# Carboxypeptidase Regulatory-Like Domain Protein: Substitutions in a Helical Minibinder

The target is a carboxypeptidase regulatory-like domain-containing protein from an Acidobacteriota bacterium.

Target sequence: MKSAKRFSTLLVSWLIACQSPTAPINTSQVYGRLAGLVTIGPNCPVQQPGQPCPTPPSAYTLRKILVYDEQRTRLLHTVDIDTQGLYAIDLVPARYLVDLKGAGLDRSSDVPKIVEIHANSVTTVNIVIDTGLR

Starting minibinder sequence: NNDDEKLIEILQLIIYLLELMIMYYEQQLENTKKNSGDTERIKSLEITIATDKIIKAILEKILAEVKKRQ

Folding the sequences together gives this model.
């Protein structure tokens, strides 16, 4: 009788252990964030003194941020730019190549750029686009 | 689909070029008011700007509808 109670206690302990959430064999995916501000200009062919040429909202929506693998063999993401010029994407920690899907005569010295994304961290890449409008 | 993606890109380009054109005409309107005050040119520019803004609004609605099909 005493040995049967000890055996039953051990079985209950095993059942409790089987019902407990076990640590996943694979770790949960952890993300870092790539984000930045896109600045676009000039927006007029000829800038007159006292005549502002603000960036129209469609200038941001026409252009995209491209995220490749480090070796530029695969396009992994196309990221939209909001009407304030901000973009952001969550990425698994790794090295990436960030580039621009531009328009017309766009130039930027900020891309292409190799970045390293770290877990639970924001990596900021600001991108200045010269439209080539003169 | 692929056809819808190309249509989205074309609409975005047209809307962008139209916004640049509206900004250019708004500058010409301001310059005409300051420099000459030519009433007939002012009226013509105001009509052109208003028409282009209506066209832009229509294209933006079409773009929104095409994007819903994504």
């Amino acid at each position: 009788m005493k040995s049967a109670k000890r055996f039953s206690t051990l079985l209950v302990s095993w059942l409790i252990a089987c019902q407990s959430p076990t640590a996943p064999i694979n770790t949960s995916q952890v993300y870092g964030r790539l984000a930045g501000l896109v600045t676009i200009g000039p927006n007029c062919p000829v800038q007159q003194p006292g005549q502002p040429c603000p960036t129209p909202p469609s200038a941001y929506t026409l252009r995209k941020i491209l995220v490749y693998d480090e070796q530029r063999t695969r396009l992994l993401h196309t990221v939209d730019i909001d009407t304030q010029g901000l973009y952001a994407i969550d990425l698994v920690p790794a090295r990436y190549l960030v580039d621009l899907k531009g328009a017309g005569l766009d130039r930027s010295s900020d891309v292409p750029k190799i970045v390293e994304i770290h877990a639970n961290s924001v990596t900021t890449v600001n991108i200045v686009i010269d439209t080539g409008l003169r | 689909n692929n056809d819808d993606e190309k249509l989205i890109e074309i609409l975005q380009l047209i809307i962008y070029l139209l916004e640049l054109m509206i900004m250019y005409y708004e500058q010409q309107l301001e310059n005409t008011k300051k420099n000459s005050g030519d009433t007939e040119r002012i009226k013509s520019l105001e009509i052109t700007i208003a028409t282009d803004k209506i066209i832009k609004a229509i294209l933006e609605k079409i773009l929104a509808e095409v994007k819903k099909r994504q």

Every structure here is a computed model, and every verdict on binding is a prediction drawn from how the modelled interface scored; nothing was measured.

## Trial 1: Y16V

The first substitution replaced Tyr16, midway along the binder's first helix, with valine. Predicted affinity fell sharply, and the working design stayed as it was. Tyr16 had rested against the target's Pro56, Ser58, Ala59 and Leu62 and had formed a hydrogen bond to the target's Arg63. With Val16, the model settled on no pose it could trust, so there were no new contacts to read. Valine is smaller and cannot hydrogen-bond through its side chain, so the loss of reach and polarity together probably hurt in this pose.

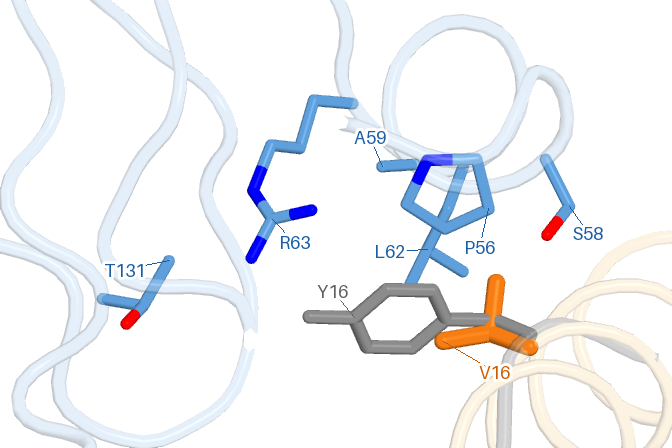
Close-up of Y16V, with the variant laid onto the earlier design's pose: the old side chain is gray, the new one orange, and target residues including Pro56, Ala59, Leu62 and Arg63 are blue. Throughout, dashed lines are the polar contacts of just the one model drawn; the text goes by what most predictions agree on, which may be fewer bonds.

## Trial 2: L13Q and Q27W

Two substitutions on the first helix came together: Leu13 to glutamine and, nearly four turns further along, Gln27 to tryptophan. The pair ranked worse in the predictions and was not carried forward. Leu13 had packed against the target's Leu62, whereas Gln13 made only slight contact there. Trp27 kept its predecessor's contact with the target's Gln51 and added Pro52, but the hydrogen bond from the binder's Asn31 to Gln51 disappeared. A polar side chain is a poor partner for leucine, which may be part of the cost, though the pair cannot be separated.

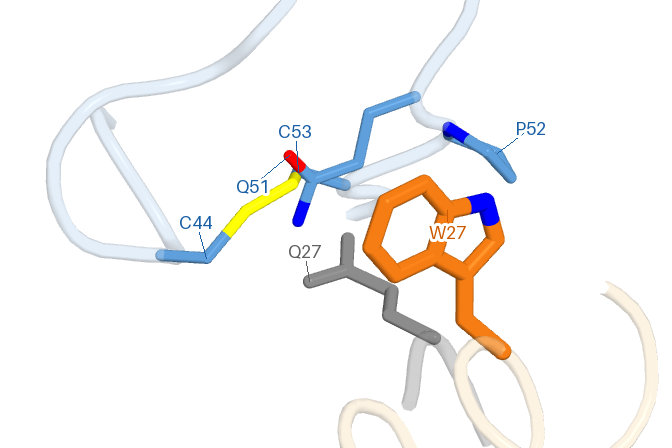
Close-up of Q27W, with the target's Cys44, Gln51, Pro52 and Cys53 drawn.

## Trial 3: L17I and N31E

Leu17 became isoleucine and Asn31, further along the same helix, became glutamate. Computed binding was about level with the working design, which was kept. Neither Leu17 nor Ile17 had a steady contact with the target. Asn31 had hydrogen-bonded to the target's Gln51, while Glu31 only grazed it. Elsewhere, the binder's Met23 gained contact with the target's Cys53 and Gln27 lost its contact with Gln51. Losing the Asn31 hydrogen bond brought no clear predicted penalty here, although a small effect could have been masked by the other changes.

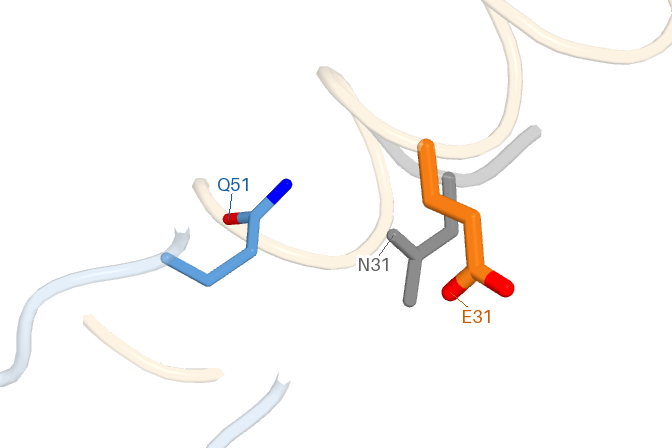
Close-up of N31E, with the target's Gln51 drawn.

## Trial 4: Y16F and N31D

This trial paired Tyr16 to phenylalanine with Asn31 to aspartate. The predicted effect was strongly negative, and both substitutions were dropped. Before the change, Tyr16 touched the target's Pro56, Ser58, Ala59 and Leu62 and hydrogen-bonded to Arg63, while Asn31 hydrogen-bonded to Gln51. Afterwards the model gave no reliable placement for either new side chain. Phe16 keeps the aromatic ring but lacks the hydroxyl group, and Asp31 brings a negative charge. With both changed at once, the blame could not be assigned.

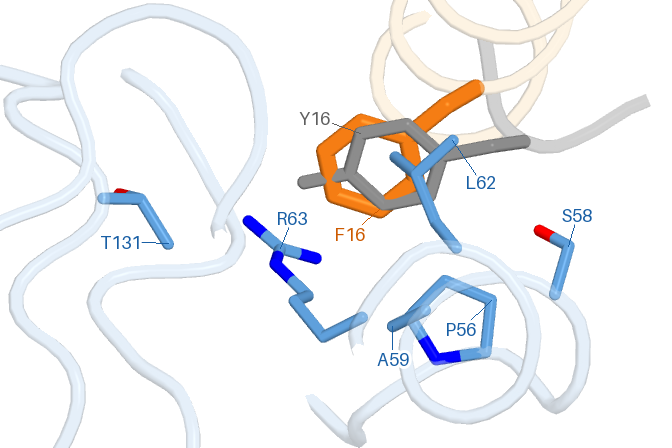
Close-up of Y16F, with target residues including Pro56, Ala59, Leu62 and Arg63 drawn.

## Trial 5: Q12L

Gln12, one turn before Tyr16 on the first helix, was changed to leucine. Predicted affinity rose, and Leu12 was carried forward into the working design. Gln12 had made only light contact with the target's Thr61, Leu62 and Lys64. Leu12 packed steadily against Thr61 instead. A nonpolar side chain probably gains more from lying against the target here than glutamine did, since glutamine must give up contact with water to do so.

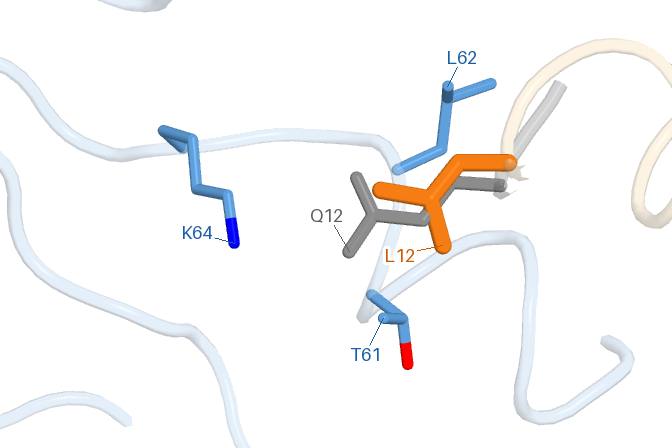
Close-up of Q12L, with the target's Thr61, Leu62 and Lys64 drawn.

## Trial 6: L12M and L20Q

The newly placed Leu12 was changed to methionine, and Leu20, two turns further along the helix, to glutamine. The pair was computed to be highly unfavorable, so the working design kept both leucines. Leu12 had packed against the target's Thr61, and Leu20 against Asn43 and Pro56. Neither replacement had a dependable modelled position. Methionine is nonpolar like leucine, whereas glutamine puts a polar group where a nonpolar one had been. That makes Gln20 the more suspect of the two, but this trial did not isolate it.

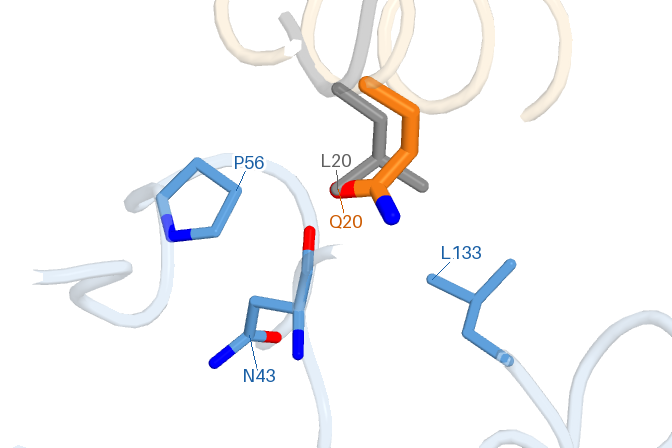
Close-up of L20Q, with the variant laid onto the earlier design's pose and the target's Asn43, Pro56 and Leu133 drawn.

## Trial 7: Y16F

Here Tyr16 to phenylalanine was made alone, now with Leu12 in the background. It ranked far worse, and tyrosine stayed. Tyr16 still had its contacts with the target's Pro56, Ser58, Ala59 and Leu62 and its hydrogen bond to Arg63. Once again the model found no trustworthy pose for the variant. Phenylalanine differs from tyrosine only by the missing hydroxyl, so the predicted loss probably reflects the lost hydrogen bond. That reading also fits Val16 in the first trial.

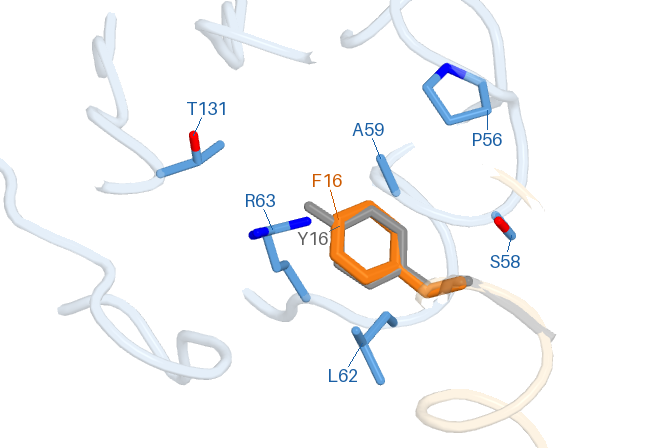
Close-up of Y16F, with the variant laid onto the earlier design's pose and target residues including Pro56, Ser58, Leu62 and Arg63 drawn.

## Trial 8: L17I and L20A

Leu17 was changed to isoleucine and Leu20, one turn on, to alanine. Computed binding went up by a large margin, and both substitutions joined the working design. The binder also shifted on the target. Leu17 had lacked a steady contact, but Ile17 packed against the target's Cys44 and Leu133. Ala20 kept the contacts Leu20 had made with Asn43 and Pro56.

The shift rearranged other contacts. Tyr16 now packed against and hydrogen-bonded to Asn43, and Met21 reached Cys44. In exchange, Leu13 lost its packing on Leu62, Glu19 its hydrogen bond to the backbone of Ser58, and Asn31 its hydrogen bond to Gln51. The smaller Ala20 may have let the helix settle differently, but the two substitutions share the credit.

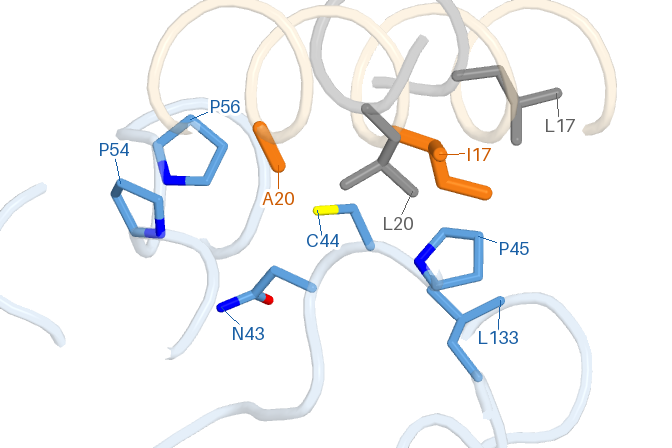
Close-up of L17I and L20A, with target residues including Asn43, Cys44, Pro56 and Leu133 drawn.

## Trial 9: A20V

Ala20 was then enlarged to valine. Predicted affinity dropped steeply, and alanine was retained. Ala20 had packed against the target's Asn43 and Pro56, while Val20 made only a faint contact with Asn43. The pose moved again. Tyr16 lost its packing on Asn43 and Arg63 and its hydrogen bond to Asn43. Leu13 regained Leu62, Asn31 regained its hydrogen bond to Gln51, and Met23 picked up Asn43. Those gains did not make up for the losses in the prediction. Valine's extra bulk was probably hard to fit in the pose that alanine had allowed.

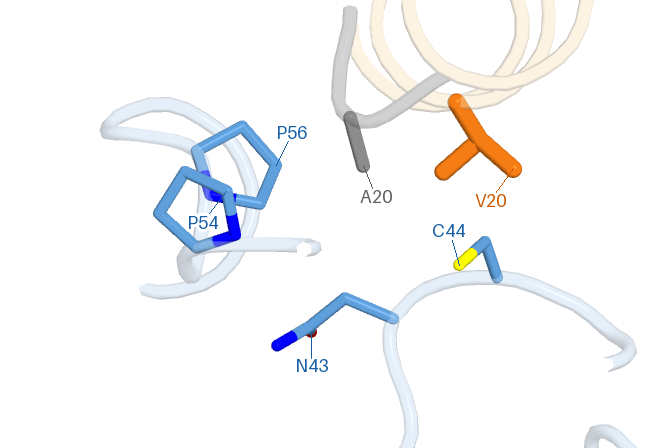
Close-up of A20V, with the target's Asn43, Cys44, Pro54 and Pro56 drawn.

## Trial 10: L13E

Leu13 was changed to glutamate. The result ranked worse, and leucine stayed in the working design. On paper the new side chain did more: Leu13 had only brushed the target's Leu62, Ala103 and Gly104, whereas Glu13 packed against Leu62 and Ala103 and hydrogen-bonded to the backbone of Gly104. The binder's Gln28 lost a hydrogen bond to Gln51. A likely cost is placing a negative charge against nonpolar Leu62 and Ala103, so a longer list of contacts did not mean a better prediction.

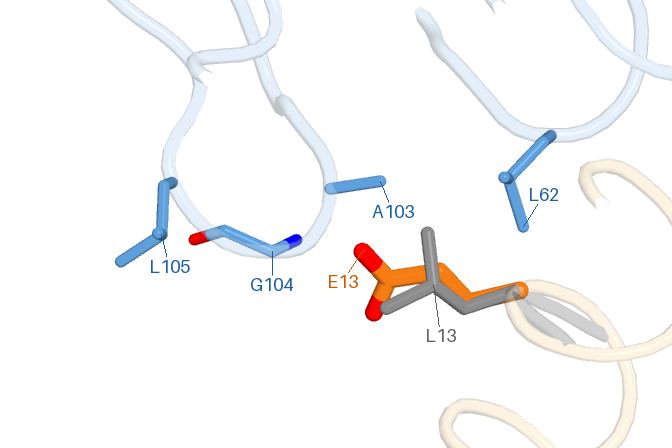
Close-up of L13E, with the target's Leu62, Ala103, Gly104 and Leu105 drawn.

## Trial 11: E19S

Glu19, on the first helix beside position 20, was shortened to serine. The predicted effect was negative, and glutamate was kept. Glu19 had packed against the target's Pro56 and hydrogen-bonded to Ser58. Ser19 still touched Pro56 but no longer made that hydrogen bond, and Gln28 again lost its own to Gln51. Serine is polar too, but it is probably too short to replace what glutamate did at Ser58.

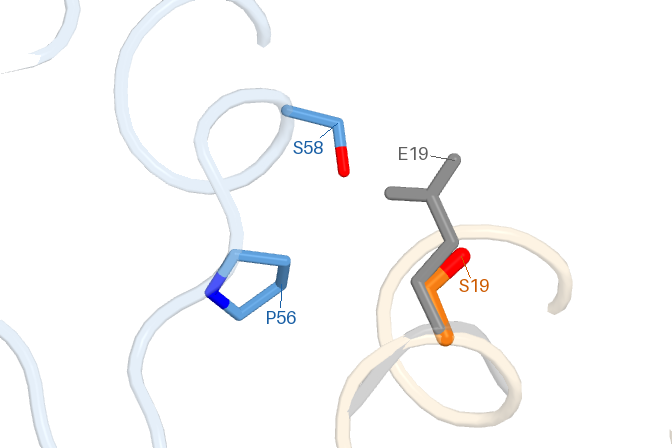
Close-up of E19S, with the target's Pro56 and Ser58 drawn.

## Trial 12: Y16V

Tyr16 to valine was tried again, this time in the shifted pose with Leu12, Ile17 and Ala20 in place. Now it ranked better, and Val16 entered the working design. Tyr16 had hydrogen-bonded to the target's Asn43 and packed against Asn43, Pro56, Ala59, Leu62 and Arg63. Val16 gave up the hydrogen bond and several contacts, but packed against Ser58, Ala59 and Leu62. The binder's Leu13 also regained its packing on Leu62, while Gln28 lost its hydrogen bond to Gln51. A compact nonpolar side chain probably suits Ala59 and Leu62 in this pose. The same substitution had failed in the earlier one, so its predicted value depends on its surroundings.

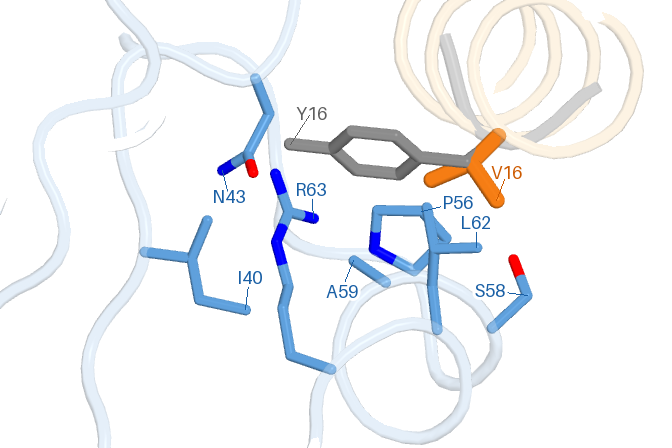
Close-up of Y16V, with target residues including Asn43, Ser58, Ala59 and Leu62 drawn.

## Trial 13: L12M

Leu12 to methionine was tested on its own. Computed binding hardly moved, and leucine was kept. By this stage Leu12 packed against the target's Leu62, and Met12 did the same. Both side chains are nonpolar and similar in size, which probably explains the tie. It also adds to the suspicion that Gln20 did the damage when these two positions changed together, though the pose was different then.

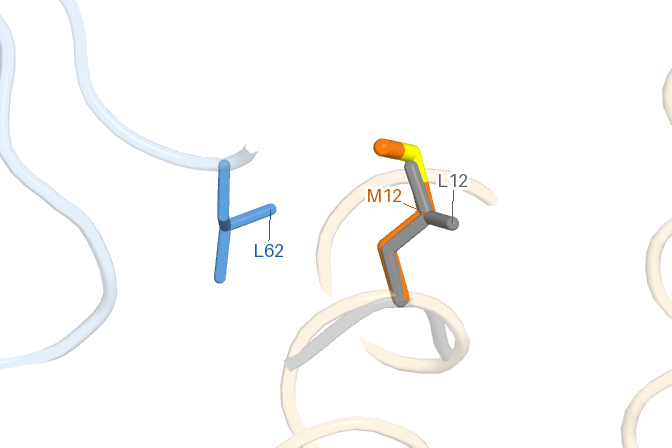
Close-up of L12M, with the target's Leu62 drawn.

## Trial 14: E9Y

Glu9, near the start of the first helix, was replaced by tyrosine. Predicted affinity fell heavily, and glutamate stayed. In the starting design Glu9 had formed a salt bridge with the target's Lys101, but in the current pose it only skimmed that residue. The model could not place Tyr9 with any confidence. The substitution both removed a negative charge and added a bulky ring, and this result alone did not show which mattered.

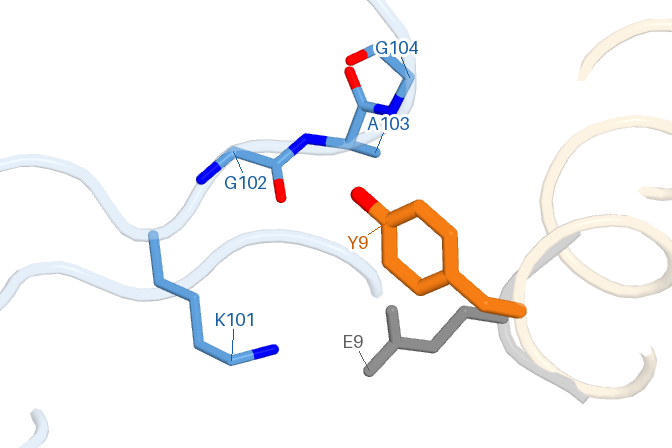
Close-up of E9Y, with the variant laid onto the earlier design's pose and the target's Lys101, Gly102, Ala103 and Gly104 drawn.

## Trial 15: Y25F

Tyr25, late in the first helix, lost its hydroxyl group by becoming phenylalanine. The prediction was essentially unchanged, and tyrosine remained. Both side chains packed against the target's Val46. Contact with valine calls for a nonpolar surface, which either ring supplies, so the hydroxyl probably contributes little here.

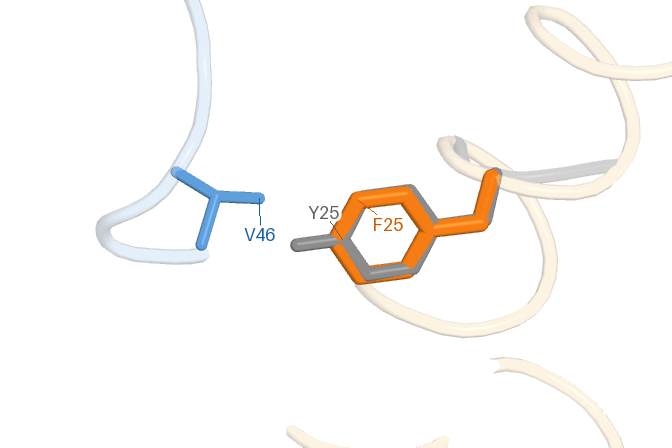
Close-up of Y25F, with the target's Val46 drawn.

## Trial 16: L13F and Y24M

Leu13 was enlarged to phenylalanine while Tyr24 became methionine. Together they were computed to be unfavorable, and neither was carried forward. Leu13 had packed against the target's Leu62, but Phe13 lay against Gly104 instead. Tyr24 had touched Val46, Gln47, Gln51 and Cys53, and Met24 kept only Cys53. Nearby, Met21 and Tyr25 both lost their packing on Val46. The loss of contact around Val46 fits the lower ranking, but the two substitutions cannot be told apart.

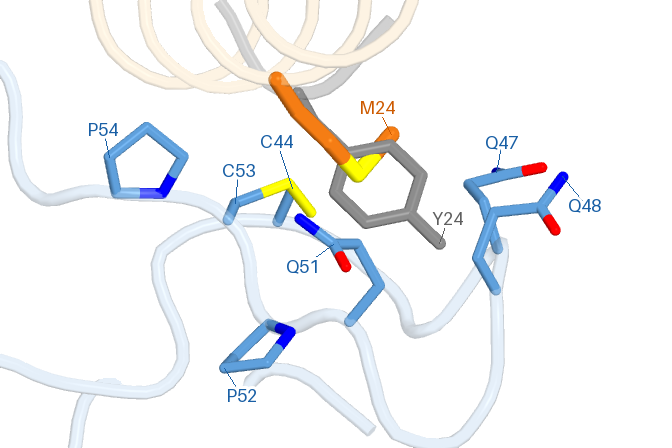
Close-up of Y24M, with target residues including Gln47, Gln51, Cys53 and Pro54 drawn.

## Trial 17: E19R and Y24L

Glu19 was changed to arginine, reversing its charge, and Tyr24 to leucine. The pair ranked far worse, and the working design was unchanged. Glu19 had packed against the target's Pro56 and hydrogen-bonded to Ser58, and Tyr24 had spanned Val46, Gln47, Gln51 and Cys53. Neither new side chain received a credible pose. Leucine lacks tyrosine's ring and hydroxyl, and arginine differs from glutamate in both size and charge. Either loss could have contributed.

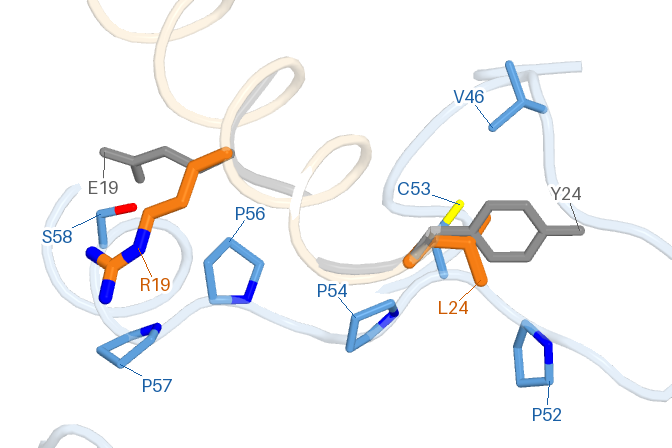
Close-up of E19R and Y24L, with target residues including Val46, Cys53, Pro56 and Ser58 drawn.

## Trial 18: I17V

Ile17 was trimmed to valine. Predicted binding came out about even, and isoleucine was kept. Both side chains packed against the target's Cys44 and Leu133. The binder's Gln28 regained its hydrogen bond to Gln51, yet this brought no clear predicted gain. Isoleucine and valine are both nonpolar and differ little in size, which probably accounts for the similar result.

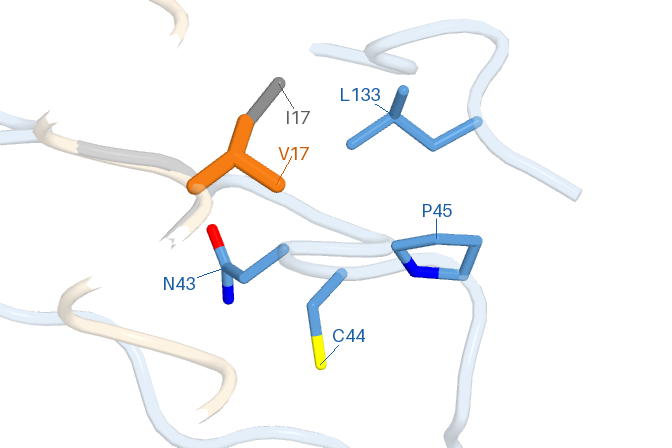
Close-up of I17V, with the target's Asn43, Cys44, Pro45 and Leu133 drawn.

## Trial 19: E9S

Glu9 was changed to serine. The outcome was about neutral, and glutamate stayed in place. Glu9 had made only slight contact with the target's Lys101, and Ser9 made no steady contact at all. Losing the negative charge therefore cost little in the prediction, which suggests that the trouble with Tyr9 came from its bulk rather than from the missing charge.

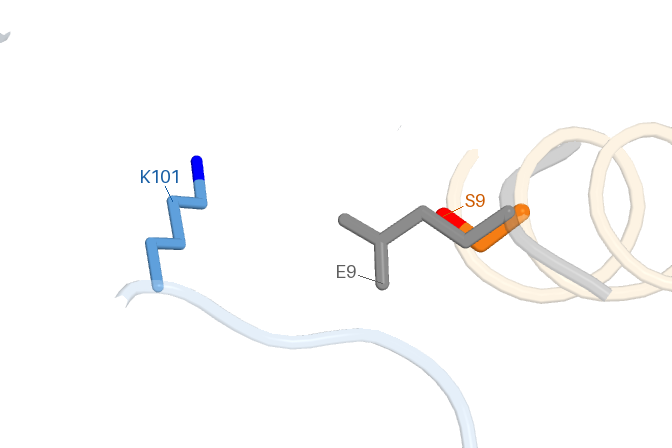
Close-up of E9S, with the target's Lys101 drawn.

## The best design

The best design overall was the working design left by Trial 12. It carried four substitutions relative to the start, Q12L, Y16V, L17I and L20A, and was predicted to bind far better than the starting design.

Final minibinder sequence: NNDDEKLIEILLLIIVILEAMIMYYEQQLENTKKNSGDTERIKSLEITIATDKIIKAILEKILAEVKKRQ

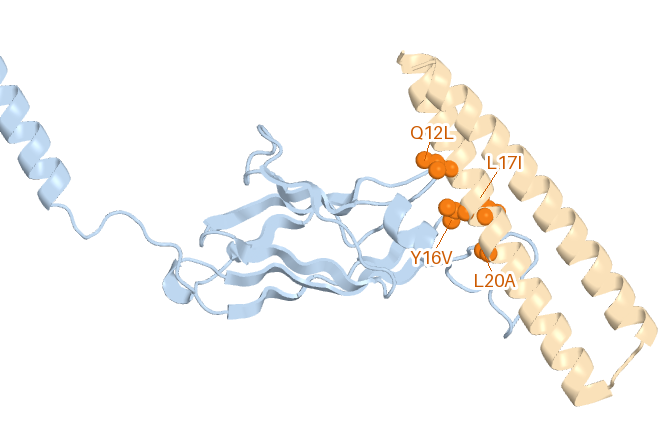
The whole final complex, with the target in pale blue, the binder in pale orange, and the side chains that differ from the start shown as orange spheres.

## What this target wants from a binder

The predictions favor a first helix that lays a mostly nonpolar face on the target. At positions 12 and 13 they favor leucine, next to the target's Leu62. Methionine served equally well at 12, while glutamate at 13 was unfavorable despite gaining contacts. Glutamine and phenylalanine at 13 appeared only in losing pairs.

Positions 16, 17 and 20 work as a group. In the final pose, valine at 16 meets Ser58, Ala59 and Leu62, and isoleucine or valine at 17 meets Cys44 and Leu133. Position 20 favors small alanine beside Asn43 and Pro56, and valine there was strongly unfavorable. In the original pose, tyrosine at 16 was favored over both valine and phenylalanine, so a side chain should be judged again whenever the pose moves.

Position 19 favors glutamate, which packs on Pro56 and hydrogen-bonds to Ser58; serine was too short to keep that bond. Position 24 probably favors tyrosine, although both replacements were tested alongside other changes. Position 25 needs an aromatic ring against Val46, or at least accepts one with or without the hydroxyl.

At the edges, position 9 tolerates glutamate or serine but not bulky tyrosine. The hydrogen bonds to Gln51 from positions 28 and 31 look dispensable, since designs without them sometimes held level or improved. The predictions advise against polar or charged groups facing Leu62, extra bulk at position 20, and counting contacts as a substitute for asking whether each one suits its neighbors.